Interviewer: A loop tyrosine stands out at this site on bacterial 6-carboxy-5,6,7,8-tetrahydropterin synthase. The target sequence is MFRLSINDHIMIAHSLPDPFFGPAQHMHGATLAVEAHFETAELDSHGVVLDIGRAGEILSAALDPLRYANLDEHPDFAGKISTTEVIAAHIGSRLRAALADRPDISIAVTLDENPNARVTYTVPPAPTLHPADPGPRQV

The starting design, an 85-residue minibinder, is QNFVTFDFDPNLSKEEKYEKWKESPKISPEDKKDIIERLKEKSPEGLKRIRELQKEYPDMGDGAFFMLSIFALSGNEDEFEKMLR

Backbone model:
């Protein structure tokens, strides 16, 4: 397996409105270090997992709606508690969509919650193509 | 590594808020520049207000600058004003 990793960061504001989270229940800012992982068993015709410039652009585009955002007012987090796990999954789903042309590439997103703890979301594989069930004649 | 947290507790007194403003973690010069550029484009009046606050409170830390900037960028005037009370 070959892995390309691209690093970036975001700065956000949010609150985690549940007594479980103690002081983090209140509005606060955080810098989240982000690492995107792109993995494949076979290199492409240029001998790479994915062009590094493209990978960086894809990650930056997935992060841009979150940069300096108040996630409590962000529509993509409506009705959710924007935990590190929820944020990682959001980023991962955007990366999966941006690489719809490369279902062979596995994706994971790691966010640093603090200097000693990280959250990784492993994006589910793209759906395998199934033969269509026999249905109404369409041709 | 570049983990910055600024905890804003609405139950703090004005004096307690100011002490937290001084103790805020540092933000890189690159991130500050990007925030200022976004404020100039999206909330120039918010930037003006933040610069006036920095003159009034020269000990204002980077965390307070960041939180005020986020409220200005999101158009959340009520939350911006709550930080000042």
């Amino acid at each position: 397996m070959f892995r390309l990793s691209i690093n970036d960061h975001i700065m956000i504001a949010h609150s985690l409105p549940d007594p479980f989270f103690g002081p983090a229940q209140h509005m606060h800012g955080a810098t989240l270090a982000v690492e995107a992982h792109f993995e494949t068993a076979e290199l492409d015709s240029h001998g790479v997992v994915l062009d590094i410039g493209r990978a960086g652009e894809i990650l930056s585009a997935a992060l841009d709606p979150l940069r300096y955002a108040n996630l409590d007012e962000h529509p993509d987090f409506a009705g959710k508690i924007s935990t590190t796990e929820v944020i990682a999954a959001h980023i991962g789903s955007r990366l999966r969509a941006a690489l719809a042309d490369r279902p062979d590439i596995s994706i994971a997103v790691t966010l640093d919650e603090n200097p000693n703890a990280r959250v990784t979301y492993t994006v589910p594989p793209a759906p395998t193509l199934h033969p269509a069930d026999p249905g109404p004649r369409q041709v | 590594q570049n983990f910055v947290t600024f905890d804003f507790d609405p139950n703090l007194s004005k004096e307690e808020k100011y002490e937290k403003w001084k103790e805020s973690p540092k933000i890189s010069p690159e991130d500050k520049k990007d925030i200022i550029e976004r404020l100039k484009e999206k909330s120039p009046e918010g930037l003006k207000r933040i610069r006036e606050l920095q003159k009034e409170y020269p000990d204002m830390g980077d965390g307070a600058f960041f939180m005020l900037s986020i409220f200005a960028l999101s158009g959340n005037e009520d939350e911006f004003e709550k930080m000042l009370r």

How do they meet?

Designer: That tyrosine, target Tyr68, lies against the binder's second helix. A binder strand pairs with the target backbone along Gly29 to Thr31, and the fourth helix covers target Met11 to Ala13. All structures and outcomes here come from computer prediction, with nothing measured in a laboratory. Each variant edits the working design, the best binder so far, and its edits are kept only if it comes out ahead.

Interviewer: What does Phe8Leu do?

Designer: Phe8, in a loop, forms a backbone hydrogen bond with target Met27. The predicted effect is neutral. Leucine keeps that bond and rests against Met27, while binder Phe3 loses some contact.

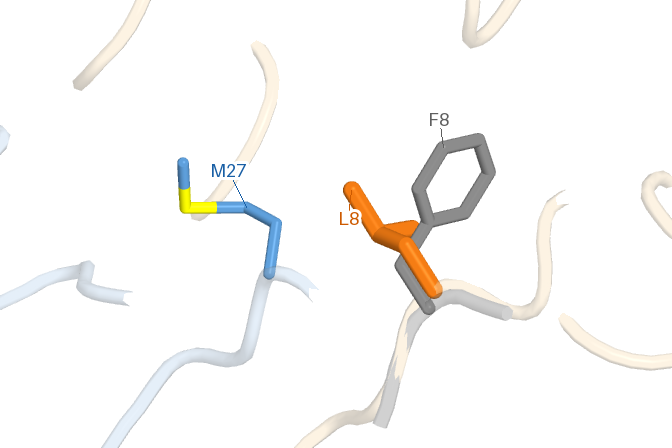
Phe8Leu beside target Met27, with the old side chain gray, the new one orange and the target blue. Each close-up shows one of several predicted models, with close polar atoms joined by dashes; some don't hold up in repeat predictions, and the text doesn't count them.

Interviewer: And Asn2His, Phe3Met, Ile27Leu and Asp34Trp together?

Designer: On the target, Asn2 grazes Thr31, Phe3 covers Glu113 to Pro115, Ile27 touches Met11, and Asp34 hydrogen-bonds to Tyr68. The variant is expected to be a much weaker binder. It has no reliable placement, so no single edit can be blamed.

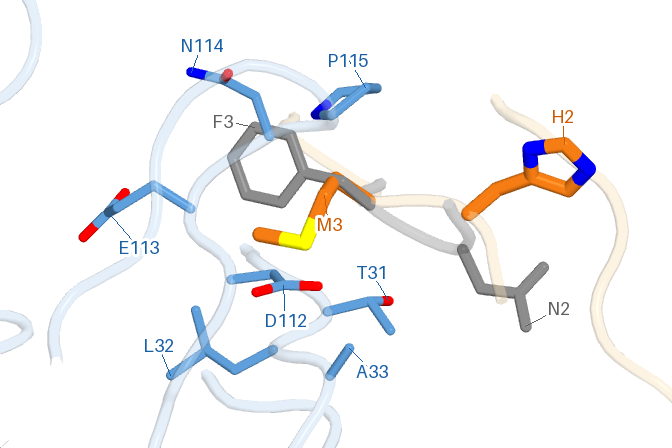
Phe3Met and Asn2His near target Thr31 to Ala33 and Asp112 to Pro115.

Interviewer: What about Phe3Tyr with Phe66Met?

Designer: Phe3 lies on the target's Glu113 to Pro115 loop, and Phe66, in the fourth helix, on target Met11, Ile12 and Gly29. The pair is predicted to stabilize the complex and joins the working design. Tyrosine keeps the loop contacts, reaches target Ala33 and hydrogen-bonds to Asp112, while methionine retains Met11 and Gly29. The added hydroxyl may explain the gain, though neither edit is isolated.

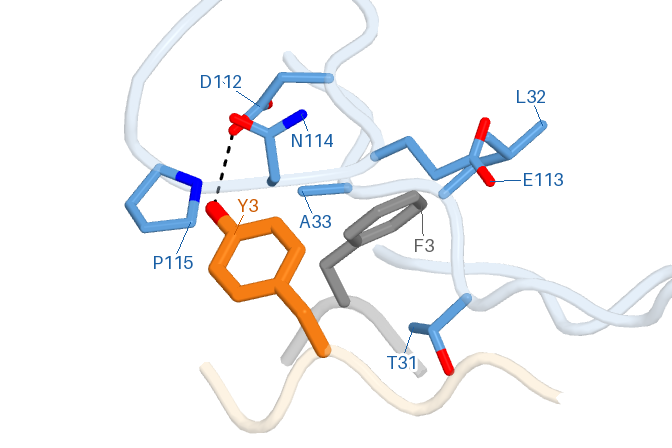
Phe3Tyr with target Ala33 and Asp112 to Pro115.

Interviewer: How does Ser28Ala fare?

Designer: Ser28 sits in a loop without lasting target contact. The variant comes out level in the prediction. Alanine makes no lasting contact either, which probably explains it.

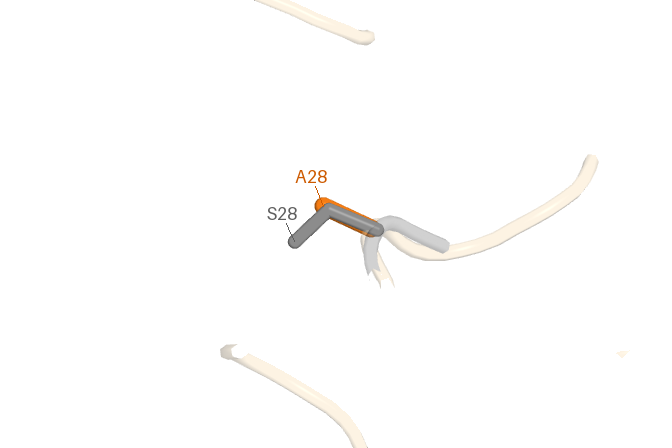
Ser28Ala, with no target residue close enough to draw.

Interviewer: And Met67Leu?

Designer: Met67, in the fourth helix, rests on target Ala13, His28 and Gly29. Predicted binding is about unchanged. Leucine only brushes those residues, suggesting that close packing here is dispensable.

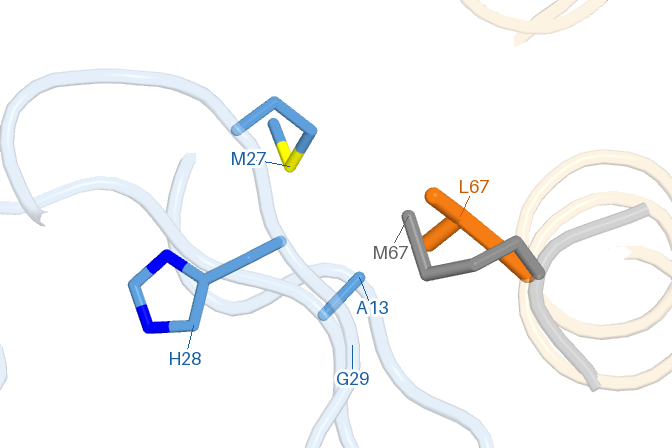
Met67Leu beside target Ala13 and Met27 to Gly29.

Interviewer: What happens with Arg38Ile?

Designer: Arg38, in the second helix, leans on target Tyr68, near the like charge of target Arg67. The edit is predicted to destabilize the complex greatly, and no dependable pose emerges. Arginine's long reach across the tyrosine may matter more than any repulsion.

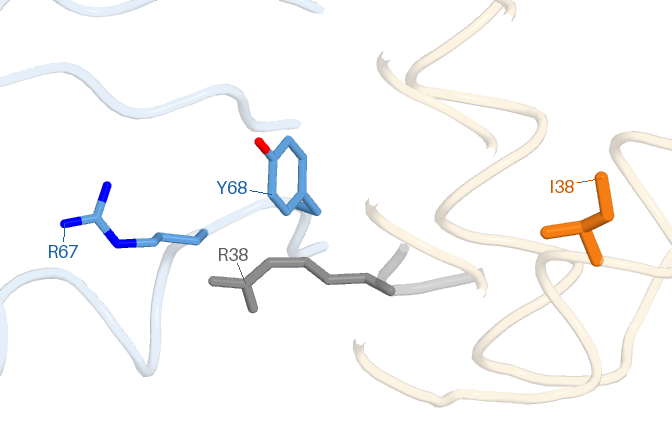
Arg38Ile, laid onto the earlier design's pose, with target Arg67 and Tyr68.

Interviewer: And Val4Lys?

Designer: Val4 pairs its strand backbone with target Thr31. The predicted effect is neutral. Lysine keeps the pairing and lies against Thr31, although binder Tyr3 loses its bond to target Asp112. A contact made through the backbone plausibly tolerates different side chains.

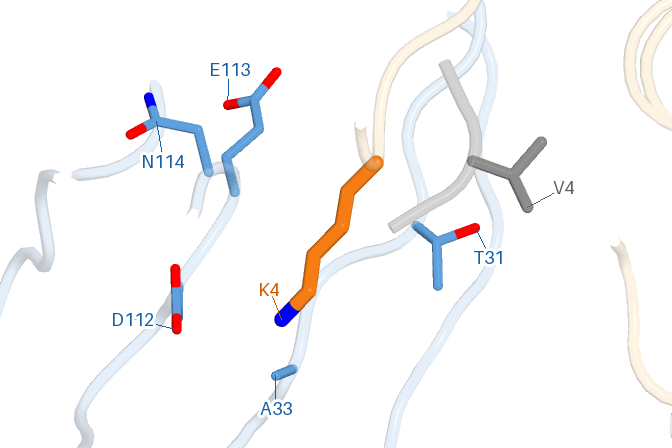
Val4Lys near target Thr31, Ala33 and Asp112 to Asn114.

Interviewer: What about Thr5Leu with Ile35Trp?

Designer: Thr5, on the strand, skims target Gly29 and Ala30, while Ile35, in the second helix, meets target Tyr68. The variant comes out far behind in the prediction. Leucine adds packing around target Met11 and a backbone bond to Gly29, and tryptophan still meets Tyr68, but binder Tyr3 loses target Ala33 and its Asp112 bond. The extra bulk may disturb the fit.

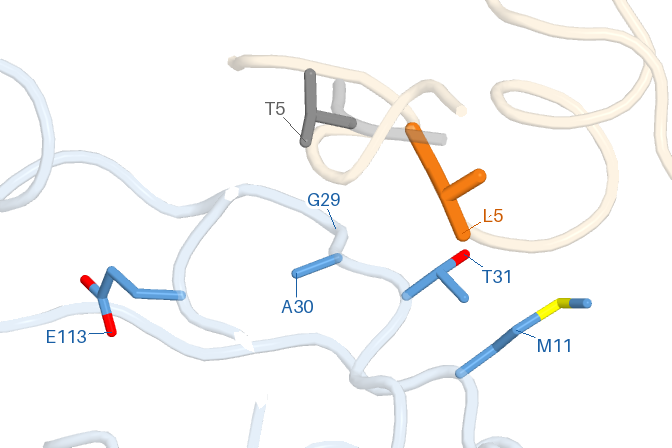
Thr5Leu with target Met11 and Gly29 to Thr31.

Interviewer: And Phe8Leu with Phe71Tyr?

Designer: Both phenylalanines touch target Met27. The variant is expected to bind about equally well. Leucine preserves its contacts, whereas tyrosine only grazes Met27, so this edge seems to tolerate modest changes.

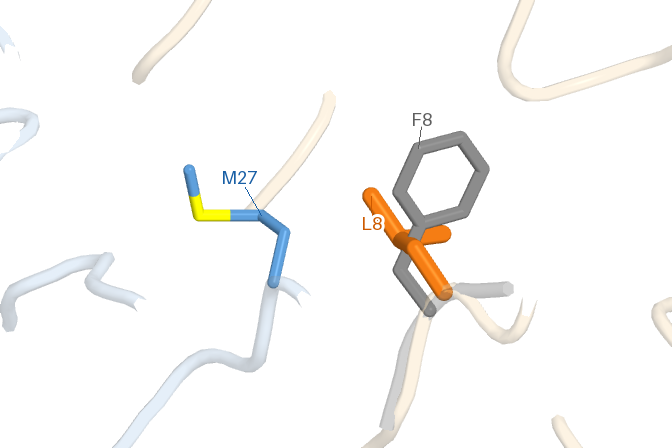
Phe8Leu next to target Met27.

Interviewer: What does Ser74Asn do?

Designer: Ser74, in the fourth helix, hydrogen-bonds to the backbone of target Tyr68 and Asn70. The predicted effect is positive, and the edit is kept. Asparagine retains both bonds and also nestles against target Ala69 and Asn70, although binder Ile70 gives up Ala69. The larger amide probably fills the space better while still satisfying the backbone.

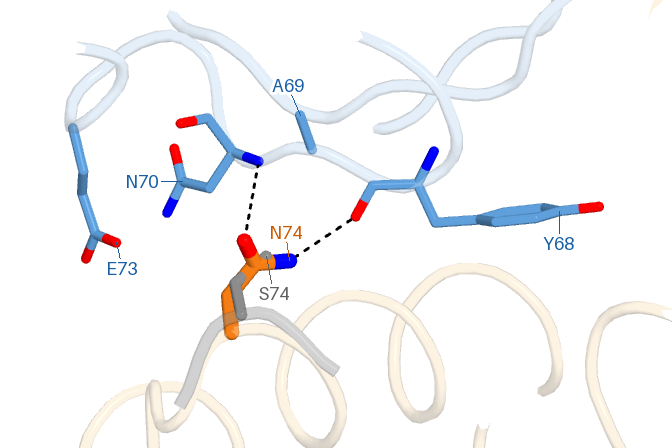
Ser74Asn with target Tyr68, Ala69, Asn70 and Glu73.

Interviewer: How about Val4Gln, Asp7Tyr, Asp31Thr and Met67Tyr?

Designer: On the target, Val4 pairs with Thr31, Asp7 skims Met27 and His28, Asp31 bonds to His9, and Met67 covers Ala13 and Met27 to Gly29. This is expected to be a far weaker binder. Threonine keeps the His9 bond and binder Tyr67 bonds to Gly29, but Gln4 loses the strand pairing and Tyr7 finds no steady partner. A displaced strand could be responsible.

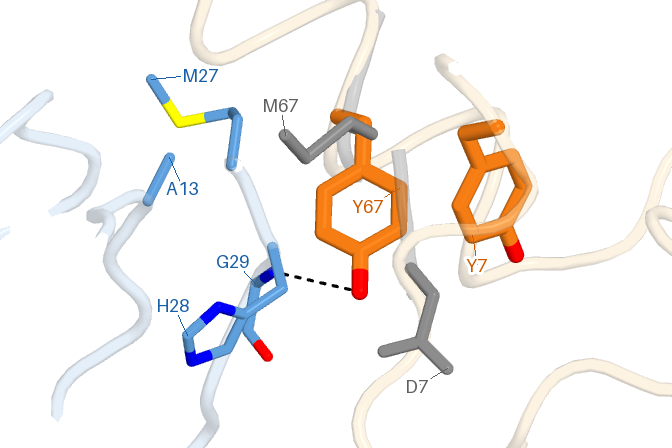
Met67Tyr and Asp7Tyr with target Ala13 and Met27 to Gly29.

Interviewer: And Tyr3Arg?

Designer: Tyr3 spans target Ala33 and Asp112 to Pro115, hydrogen-bonding to Asp112. The variant comes out behind in the prediction. Arginine forms a salt bridge with Asp112 but keeps only the packing against Pro115. Charge pairing apparently cannot replace the ring's broad surface.

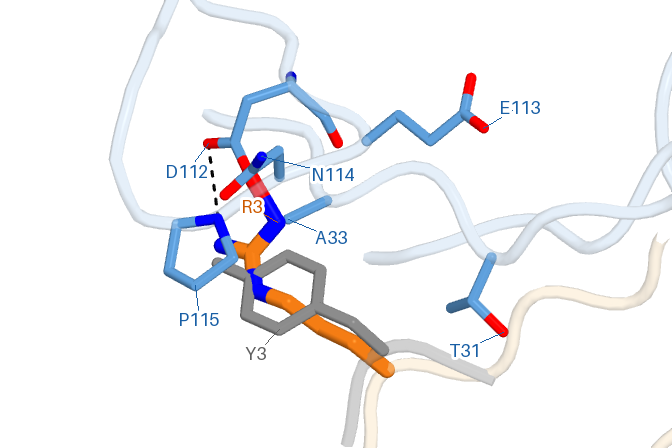
Tyr3Arg with target Ala33 and Asp112 to Pro115.

Interviewer: What of Asp31Glu, Arg38Glu, Met67Phe and Asn74Leu?

Designer: On the target, Asp31 bonds to His9, Arg38 leans on Tyr68, Met67 covers the patch around His28, and Asn74 bonds to the Tyr68 and Asn70 backbone. The predicted effect is strongly negative. Each replacement still touches the target, but the hydrogen bonds from positions 31 and 74 vanish, as does binder Asp34's hold on Tyr68. Those losses may explain it, and leucine's side chain cannot hydrogen-bond at all.

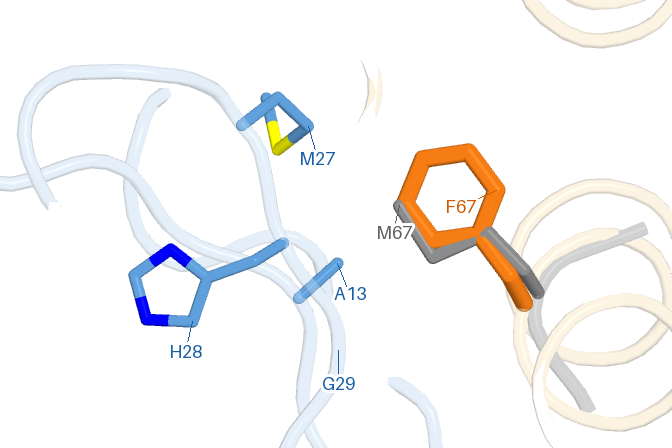
Met67Phe beside target Ala13 and Met27 to Gly29.

Interviewer: And Phe8Arg, Arg38Leu, Met66Phe and Leu73Phe?

Designer: Phe8 holds target Met27, Met66 touches target Met11 and Gly29, and both Arg38 and Leu73 meet target Tyr68. The set is predicted to destabilize the complex severely. Arg8 loses Met27, backbone bond included, and Phe73 hardly reaches Tyr68. Leu38 still meets that ring, and Phe66 lies on target Met11 and Ile12. The cost may be shared among several edits.

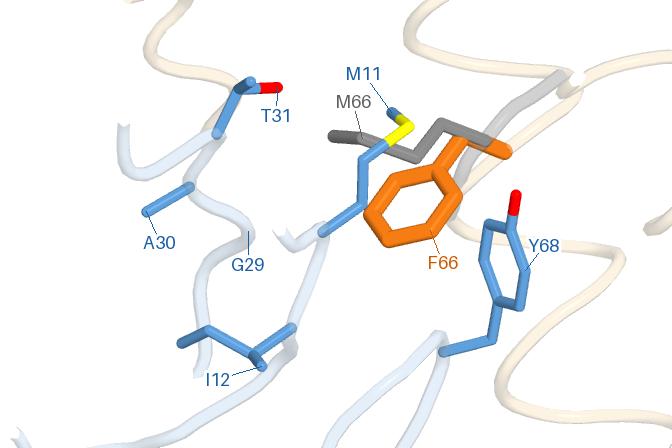
Met66Phe with target Met11, Ile12, Gly29 and Tyr68.

Interviewer: What does Phe6His do?

Designer: Phe6 pairs its strand backbone with target Gly29. The variant is expected to be a weaker binder. Histidine loses that bond and only skims target Met27 to Gly29. The more hydrophobic phenyl ring may help hold the strand in position.

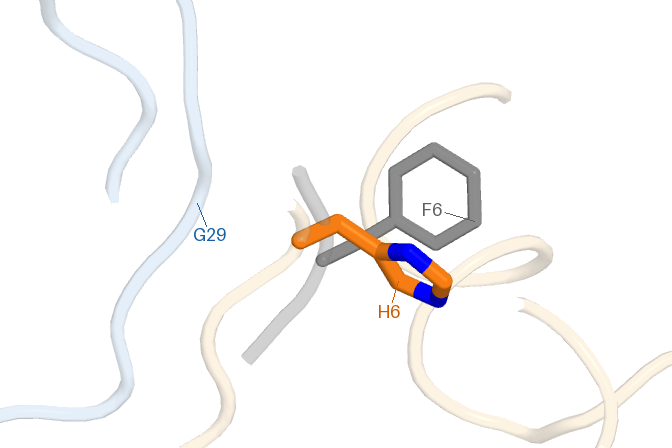
Phe6His beside target Gly29.

Interviewer: How about Gln1Val, Asp31Gly, Phe71Val and Asn76His?

Designer: Gln1 and Asp31 hydrogen-bond to target His9, Phe71 touches target Met27, and Asn76 bonds to target Asn70 and Glu73. The variant falls far behind in the prediction. Val1 still touches His9 and His76 keeps Glu73, but the His9 bonds go and Val71 falls short of Met27. Glycine might also loosen the second helix.

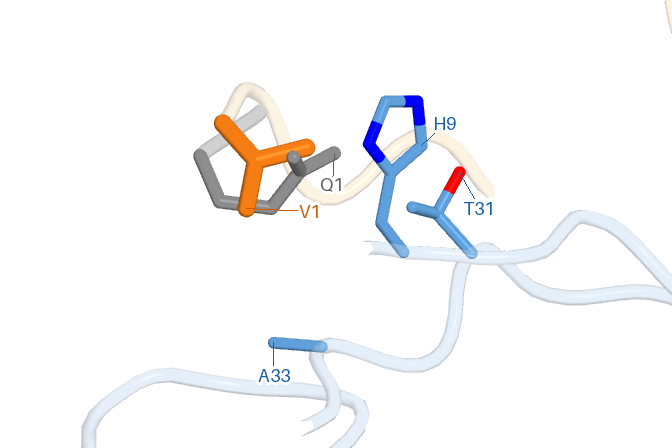
Gln1Val near target His9, Thr31 and Ala33.

Interviewer: And Asp7Tyr with Leu39Ala?

Designer: Asp7, on the strand, brushes target Met27 and His28, while Leu39, in the second helix, has no lasting target contact. The predicted effect is large and negative. Neither replacement engages the target, the binder shifts, and its Tyr3 loses the bond to target Asp112. Removing leucine may weaken the binder's internal packing, but that edit is not isolated.

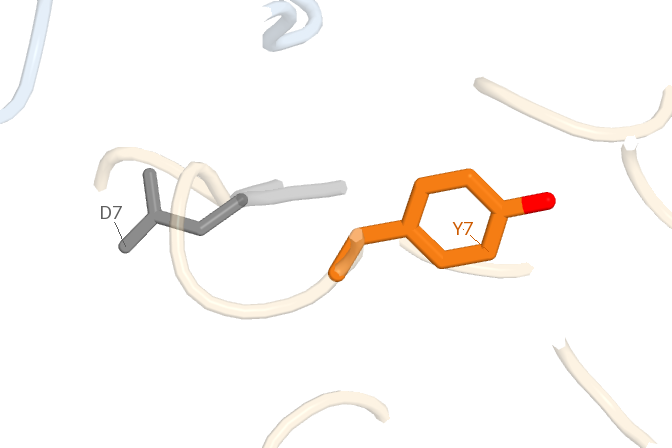
Asp7Tyr, with the old binder laid onto the new pose and no target residue close enough to draw.

Interviewer: What happens with Ile35Glu?

Designer: Ile35 sits against target Tyr68. The variant is expected to be a much weaker binder. Glutamate loses that contact, and binder Gln1, Tyr3 and Phe8 shed contacts too. A carboxylate is probably a poor substitute for hydrocarbon against this ring.

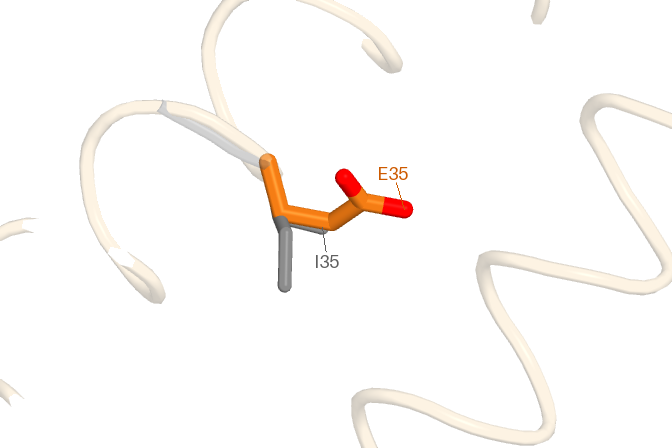
Ile35Glu, with the old binder laid onto the new pose and no target residue near enough to show.

Interviewer: And Asp7Tyr, Leu53Ala, Asp62Gly and Met67Leu?

Designer: Asp7 brushes target Met27 and His28, and Met67 covers target Ala13 and Met27 to Gly29. Leu53 and Asp62, both in helices, lack steady target contact. The variant comes out ahead in the prediction, and all four edits are kept. Tyr7 now lies against target Pro23 and His28, Leu67 makes only light contact, and Ala53 and Gly62 stay off the interface. The new ring contact may help, but Asp7Tyr also appears in two variants that fall far behind, so any benefit seems to depend on the accompanying edits. The contacts do not show why.

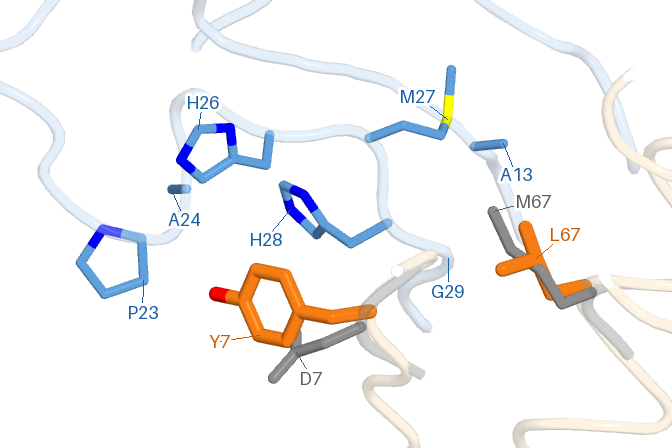
Met67Leu and Asp7Tyr with target Ala13, Pro23 and His26 to Gly29.

Interviewer: Which design is best overall?

Designer: That one, which is expected to be a much stronger binder than the start. It carries Phe3Tyr, Asp7Tyr, Leu53Ala, Asp62Gly, Phe66Met, Met67Leu and Ser74Asn, and its sequence is QNYVTFYFDPNLSKEEKYEKWKESPKISPEDKKDIIERLKEKSPEGLKRIREAQKEYPDMGGGAFMLLSIFALNGNEDEFEKMLR

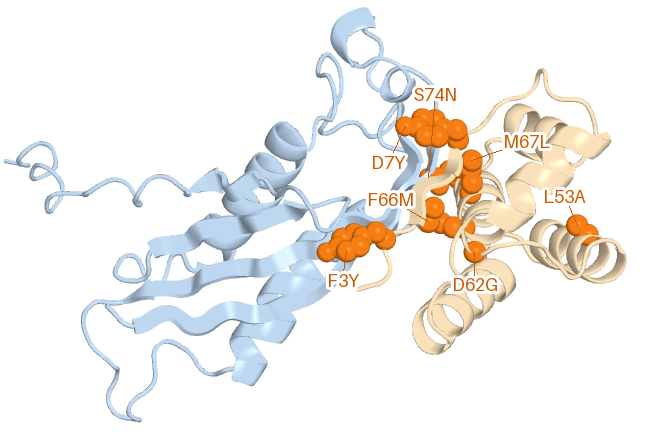
The final complex, with the target pale blue, the binder pale orange and side chains that differ from the start as orange spheres.

Interviewer: So what does this target want from a binder?

Designer: The predictions favor backbone pairing from binder positions 4, 6 and 8 to target Thr31, Gly29 and Met27, with phenylalanine preferred over histidine at 6. At position 3 they favor a ring that covers the target's Asp112 to Pro115 stretch, with tyrosine adding a hydrogen bond. Around target Tyr68, they favor isoleucine at binder position 35, arginine at 38, and asparagine at 74 to bond with the backbone. Hydrophobic binder residues at 66 and 70 cover target Met11 to Ala13, binder Asp31 bonds to target His9, and tyrosine at 7 can reach target Pro23 in some settings.

They disfavor arginine at 3, glutamate at 35 and isoleucine at 38. With less certainty about the individual edits, they also argue against combinations that break the strand pairing or strip away the hydrogen bonds to target His9 and the Tyr68 loop.